A β-sheet is an awkward surface to bind: its exposed hydrophobic side chains lie among charged and polar ones, and a partner must cover the former without stranding the latter. Here the sheet belonged to a DUF1934 domain-containing protein from Bacillaceae, and the partner was a 92-residue minibinder with four helices. All structures and effects came from comparing computed models of the interface, and none was measured.

Target: MTEEKSNAAKEVMVRLKTKIEHEDDVENIELVTFGTLHHMPNATYVRYIEHVENNGKINTTVKYDGNEMIIIRSGAVKMKQLFKIGSVTEGSYDSIHGTLDLSTHTNALSHTVNKETNEEEFKVSYHLFLQDENVGHYHLTLTVKEEKK

Starting binder: QREREREADLRFISEAFEAIQSGRRRLSRSELARFFRLLLRYGSEGGARRALLASRMQSPEEREREYREDLESEDPELREMARAYLAELARQ

Predicted structure:
């Protein structure tokens, strides 16, 4: 009952794994950084930072409300992607190099909590479209672990 | 050698953006797939080693400043997160 109220944001270690499949090519990208985890009554937020070349910085915010996931990037790039199972959603990617419209078809979304480790896992699987071409099958796994002490 | 490869990749990214935005040349599906993979490689999701070396916990002061900036974000999700964070901070 009383646990429905949000708690203060927790400091966390964040691991993002991205698997990209296109035709016979597979690429895996991994990022490990620090951020915050904030459980709110209607959604869970994960926020992390990433430093890029030329002293740029990107803040990434992931919101998951149990039904839809939104990923927003701000700073050196600006990006917004909405993920809704079974839907094609429109998004954008802006950088100093230019602007890009994205379409995503989301196959799977999940959020799980390992009660033994308190690690939280957010997963999304989607097909990415650029200029109406399917340019790959993307699997994101965001693992979040509370950084105590 | 590695610097030449990186420079060639970045040039490809720039040329791909120009082609997409201008419409003067249509990129193939393979070129588009390579393009976005390279965006990820050289963008926010660069190699884990560099991210780990650059990443540290923010100081409380730095974090509060960034959340206060998010109060003015054009994204309602960022405003919502920032308001919640700052409200909890104020209760301490």
């Amino acid at each position: 009952m009383t646990e429905e109220k949000s708690n203060a944001a927790k400091e966390v270690m964040v691991r993002l794994k991205t698997k990209i499949e296109h035709e016979d090519d597979v690429e895996n990208i991994e990022l490990v950084t620090f951020g915050t985890l904030h459980h709110m009554p209607n959604a869970t937020y994960v926020r992390y930072i990433e430093h890029v070349e030329n002293n740029g910085k990107i803040n990434t915010t992931v919101k998951y409300d149990g039904n839809e996931m939104i990923i927003i990037r701000s700073g050196a790039v600006k990006m917004k992607q909405l993920f809704k199972i079974g839907s094609v959603t429109e998004g954008s990617y802006d950088s100093i190099h230019g602007t890009l419209d994205l379409s995503t078809h989301t196959n799977a979304l999940s959020h799980t909590v390992n009660k033994e480790t308190n690690e939280e896992e957010f997963k999304v699987s989607y097909h990415l479209f650029l200029q109406d071409e399917n340019v790959g099958h993307y699997h994101l796994t965001l693992t979040v672990k509370e950084e105590k002490k | 050698q590695r610097e030449r490869e990186r420079e060639a990749d970045l040039r490809f990214i720039s040329e791909a953006f120009e082609a997409i935005q201008s419409g003067r040349r249509r990129l193939s599906r393979s070129e588009l797939a390579r393009f976005f993979r390279l965006l990820l490689r050289y963008g926010s999701e660069g190699g884990a080693r560099r991210a780990l070396l650059a990443s540290r916990m923010q100081s409380p002061e730095e974090r509060e400043r960034e959340y206060r900036e998010d109060l003015e974000s054009e994204d309602p999700e960022l405003r919502e997160m920032a308001r919640a964070y700052l409200a909890e901070l104020a209760r301490q």

## Trial 1: L27F, F35N, L78F, E80M

With L27F, F35N, L78F and E80M on the binder, predicted binding fell far below that of the starting design. In helix 4, M80 gave up the glutamate's hydrogen bond to target Y45 and salt bridge to target K63. In helix 2, N35 largely let go of target L100. Either loss could have mattered, whereas F78 kept the leucine's partners and loop position 27 was peripheral.

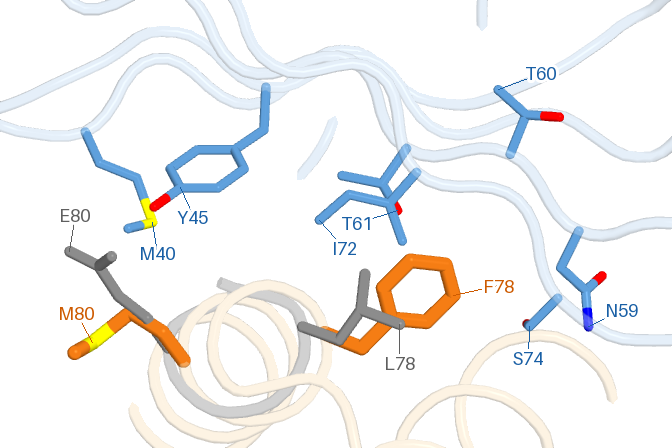
L78F and E80M near target M40, Y45, T61 and I72, with old side chains in gray, new ones in orange and target residues in blue. These views use one predicted model apiece and draw its polar contacts as dashes; the text follows the consensus of the predictions, so the two can differ.

## Trial 2: E62L, E66K

The E62L, E66K variant was predicted to be a much worse binder than the starting design. Both positions lie in helix 3, but only E66 had engaged the target, pairing with its K57. Reversing that charge removed the salt bridge, the likeliest cause of the drop.

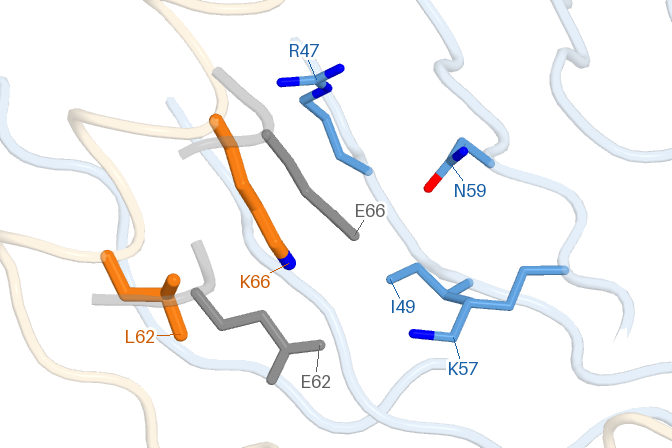
E66K and E62L, with target R47, I49, K57 and N59.

## Trial 3: R37H, M81W

Installing R37H and M81W gave a far inferior binder in the model. Histidine in helix 2 still touched target I20 but lacked the arginine's salt bridge to E27. Tryptophan in helix 4 kept target Y45 and R47 but lost T61, perhaps being too rigid to follow the methionine's path.

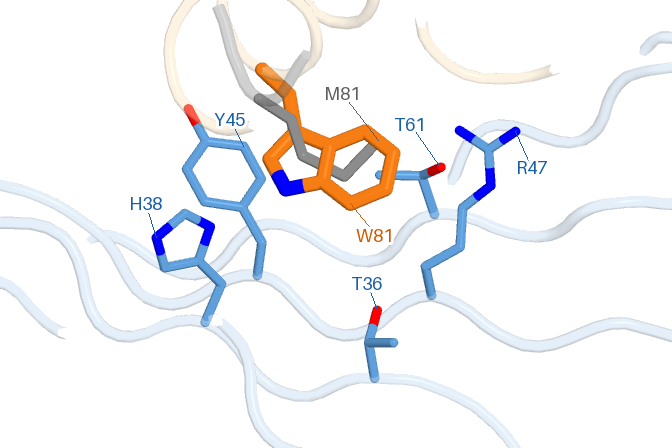
M81W among target H38, Y45, R47 and T61.

## Trial 4: L40T, S44G

L40T and S44G raised predicted binding, and this became the best design so far. In helix 2, position 40 traded target Y138 for T18, I20 and I29. In the following loop, G44 lost the serine's hydrogen bond to target R73, but the backbone of binder G43 took it over. Glycine's flexibility may have allowed this, though the two mutations were not separated.

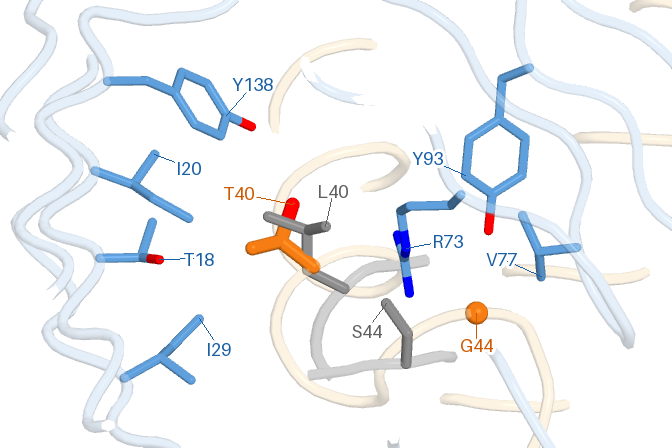
L40T and S44G, with target T18, I20, I29, R73 and Y138.

## Trial 5: L32F, F36I, G46A, A48S

The variant carrying L32F, F36I, G46A and A48S was modelled as a much worse binder than the best design so far. In helix 2, I36 lost the phenylalanine's contacts with target Y93, L102 and Y138, probably underfilling that hydrophobic patch, while F32 exchanged E133 for V135. Neither new loop residue held the target, and the whole binder shifted.

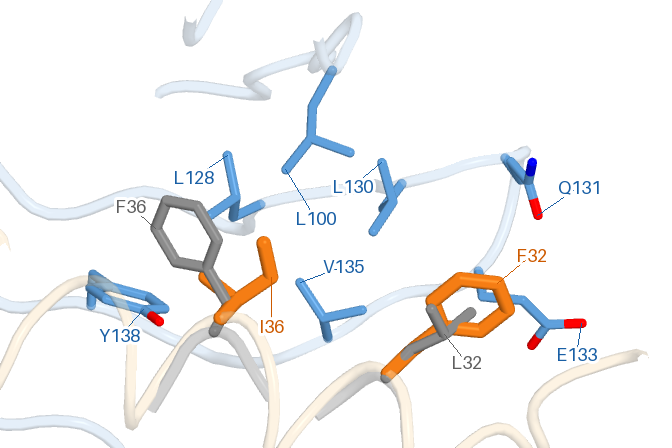
F36I and L32F beside target L128, L130, V135 and Y138.

## Trial 6: T40I, G46H

With T40I and G46H installed, the binder was predicted to be roughly equivalent, and neither was kept. Isoleucine met the same target T18, I20 and I29 as threonine, suggesting that their shared β-branched shape mattered more than the hydroxyl. H46 in the loop only grazed the target.

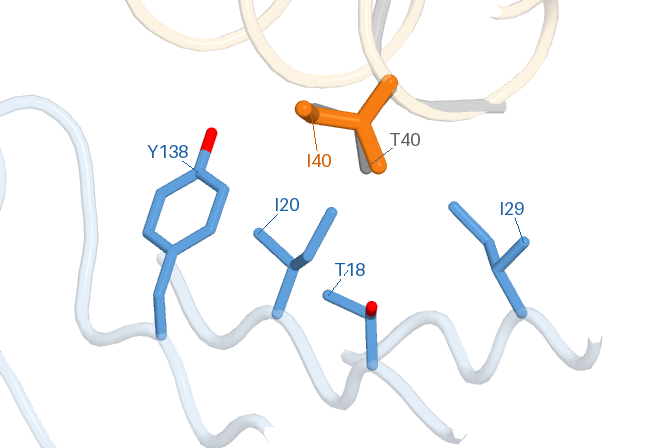
T40I against target T18, I20 and I29.

## Trial 7: S14A, L52E, S55A, R63K

S14A, L52E, S55A and R63K together increased predicted binding, and all were carried forward. In the long loop, A55 added target T33 to its F34 contact, although E52 lost V32. In helix 3, K63 kept the salt bridge to target E11 and hydrogen-bonded to T36. A14 in helix 1 merely brushed target H97. No single mutation could be credited.

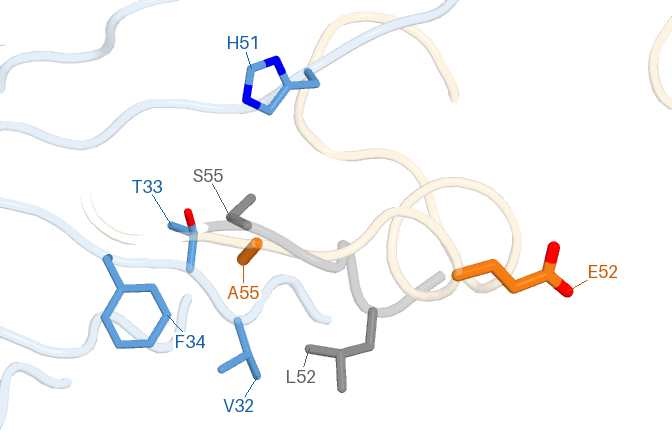
S55A and L52E near target V32, T33 and F34.

## Trial 8: L39T, M57Y

The L39T, M57Y variant was expected to be a much poorer binder than the best design so far. The shorter T39 in helix 2 scarcely reached target Y93, and Y57 in the loop abandoned F34. Each removed a hydrophobic contact, which new loop contacts apparently could not replace.

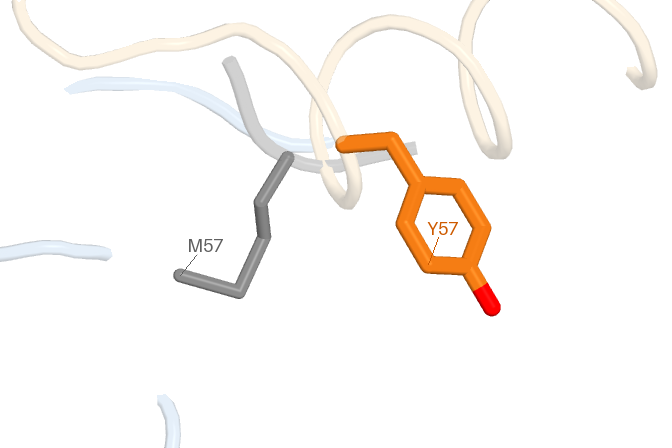
M57Y, with the old binder laid onto the new pose and no target residue close enough to draw.

## Trial 9: G46S, E77Y

Introducing G46S and E77Y produced an inferior binder in the prediction. Y77 in helix 4 still lay against target K63, I70 and I72, but a neutral ring could not keep the salt bridge to K80, a plausible cost. S46 in the loop found no steady partner.

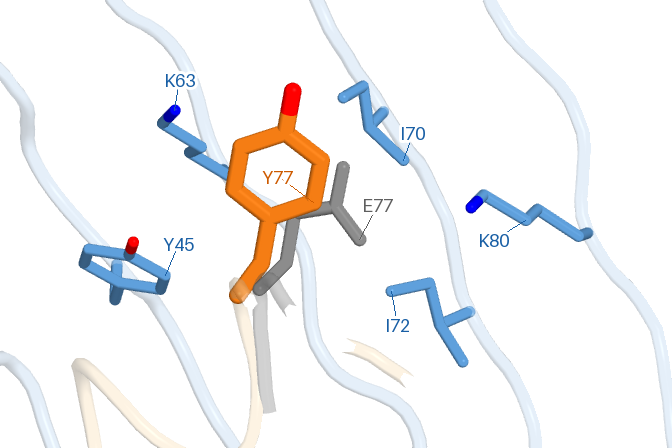
E77Y, with target K63, I70, I72 and K80.

## Trial 10: I20Y, E45F, Y67F, E88A

I20Y, E45F, Y67F and E88A lowered predicted binding. Y20 in helix 1 extended to target L130 and Q131, and F45 in the loop reached the patch around Y93 and L102. However, F45 lost a salt bridge to target R73, while F67 in helix 3 and A88 in helix 4 lost hydrogen bonds to H38 and the A9 backbone. The polar losses may have outweighed the added packing.

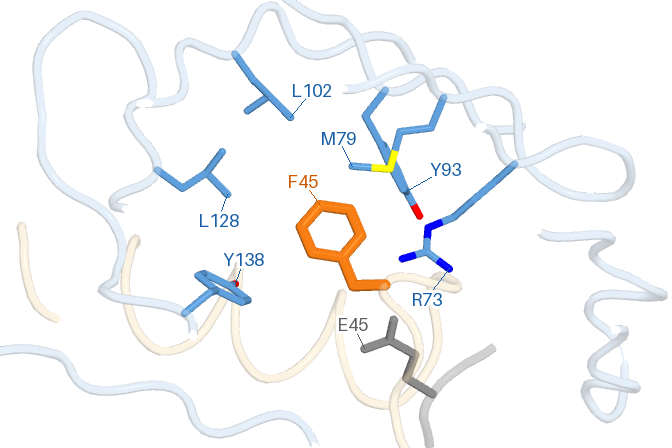
E45F near target R73, M79, Y93 and L102, with the old binder laid onto the new pose.

## Trial 11: R6N, L32F

The R6N, L32F variant was computed to be a far worse binder than the best design so far. N6 in helix 1 lost the salt bridge to target E53. F32 lost target L130 and Q131, and its helix 2 neighbours shed contacts too, as though the ring disturbed the helix's seating. L32F had now accompanied two large drops, though never alone.

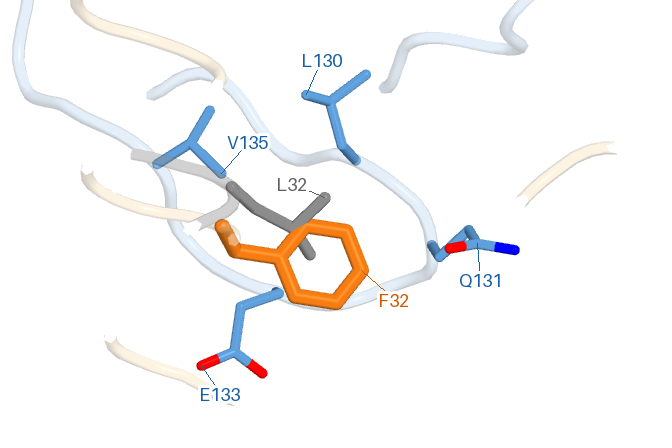
L32F beside target L130, Q131, E133 and V135.

## Trial 12: E45G, E66D

With E45G and E66D installed, the model gave a superior binder, and both were kept. D66 in helix 3 retained the salt bridge to target K57 and added a hydrogen bond to N59. G45 surrendered its bridge to target R73, but the binder backbone at G47 and R56 now hydrogen-bonded to target E53 and H51, perhaps because the loop could resettle. Binder R6 also lost its bridge to E53, so that pair was evidently dispensable here.

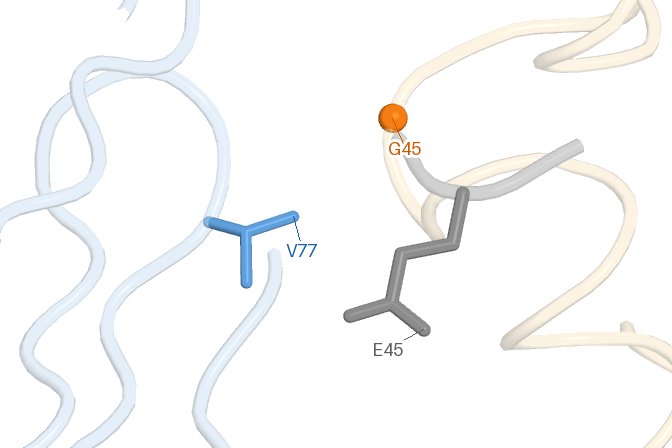
E45G near target V77, with the old binder laid onto the new pose.

## Trial 13: S30T, G46N, D70A, Y85R

S30T, G46N, D70A and Y85R sharply reduced predicted binding. A70 in helix 3 lost the salt bridge to target R47, and R85 in helix 4 left A9 and H38 for the V12 backbone. N46 reached target V52, while T30 in helix 2 changed little. The binder shifted and lost loop hydrogen bonds, so blame was hard to assign.

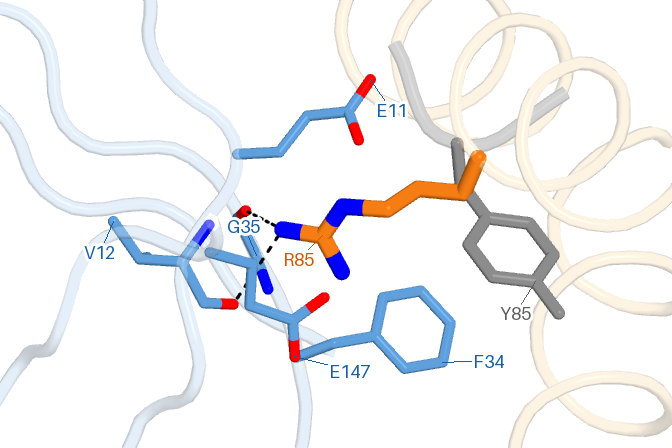
Y85R near target E11, V12 and F34, with the old binder laid onto the new pose.

## Trial 14: T40L, G44S, G45E, D66E

The T40L, G44S, G45E, D66E variant was predicted to be a much weaker binder than the best design so far. These mutations undid trials 4 and 12. L40 returned to target Y138, E66 lost N59, and the loop's backbone hydrogen bonds to R73 and E53 disappeared, supporting the four replaced residues as a group.

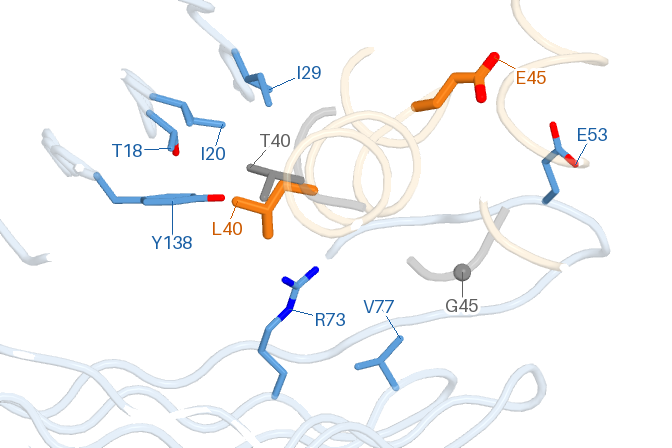
T40L and G45E, with target T18, I20, I29, R73 and Y138.

## Trial 15: G44I, E88Y

With G44I and E88Y in place, the modelled binder was inferior. I44 gained packing against target Y93, and Y88 in helix 4 moved from A8 to A9. However, binder G47 lost its hydrogen bond to target E53, and T40 lost T18. A branched side chain may have constrained the loop.

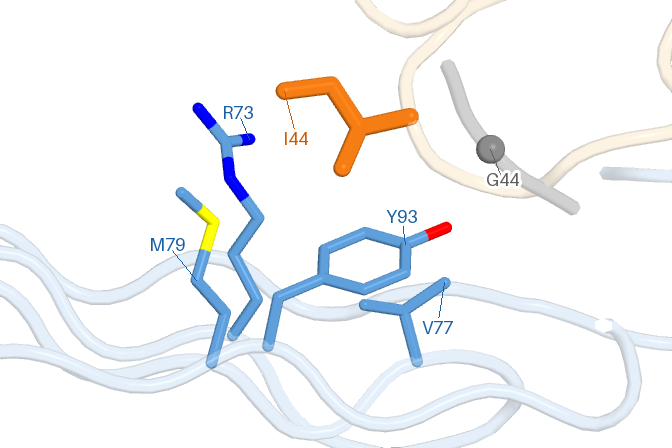
G44I among target R73, V77, M79 and Y93.

## Trial 16: F36W, A48K

F36W and A48K left predicted binding about level and were not adopted. W36 in helix 2 kept the phenylalanine's partners and added target M79 and Y93, so the patch seemed to have room for a larger ring. K48 in the loop hardly touched the target. The contacts did not clearly explain the lack of gain.

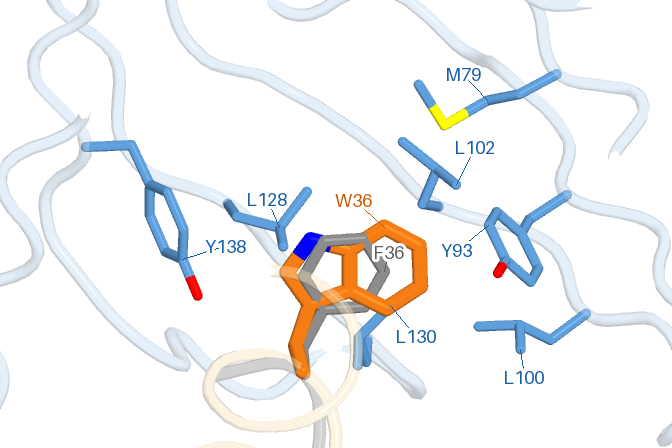
F36W, with target M79, Y93, L100, L102, L128, L130 and Y138.

## Trial 17: K63Y, Y85W

The K63Y, Y85W variant was predicted to be a worse binder than the best design so far. Y63 in helix 3 rested on target T36 but lost both the hydrogen bond to it and the salt bridge to E11. W85 in helix 4 kept target A9 but lost H38. Neither ring appeared to make up for what it displaced.

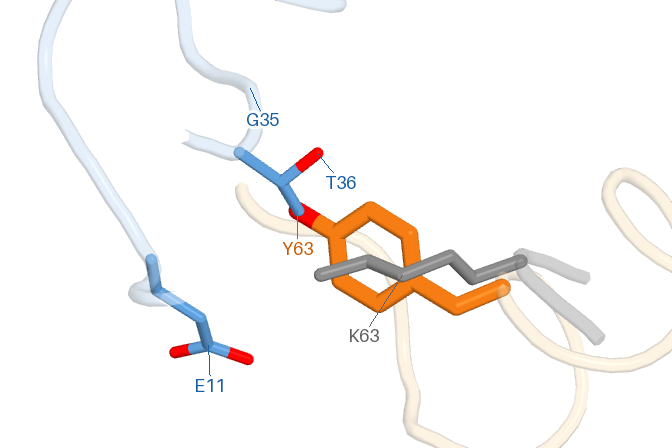
K63Y beside target E11, G35 and T36.

## What the predictions favor

The best design overall came from trial 12 and carried S14A, L40T, S44G, E45G, L52E, S55A, R63K and E66D. It had a confidently modelled interface and was predicted to bind far better than the start.

Final binder: QREREREADLRFIAEAFEAIQSGRRRLSRSELARFFRLLTRYGGGGGARRAELAARMQSPEEKERDYREDLESEDPELREMARAYLAELARQ

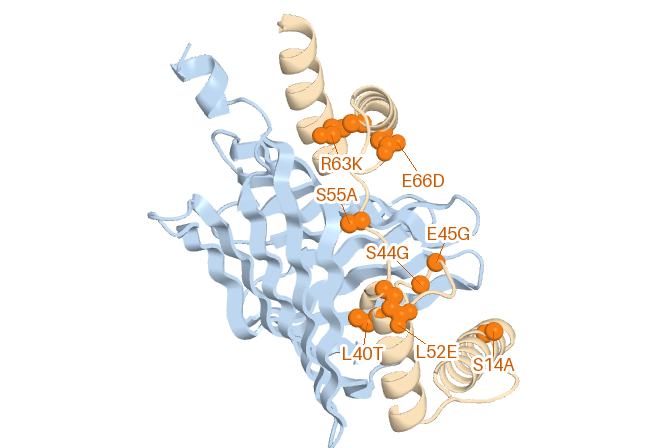
The final complex, with the target in pale blue, the binder in pale orange and side chains that differ from the start as orange spheres.

Although mutations were only tried in groups, the predictions favored a hydrophobic face on binder helix 2: an aromatic ring at 36 against target L100, L102, L128, L130 and Y138, leucines at 32 and 39, phenylalanine at 35, and threonine or isoleucine at 40. They favored glycines at loop positions 44 and 45, with nearby backbone free to hydrogen-bond to the target. Binder M57 on target F34, with M81 and Y85 around target H38, extended the packing.

The models also preferred matched charges: binder R37 with target E27, K63 with E11, D66 with K57, D70 with R47, E77 with K80, and E80 with K63. They argued against neutralizing or reversing these pairs, shrinking the hydrophobic side chains at 35, 36 and 39, or putting bulky residues at 32, 44 and 45.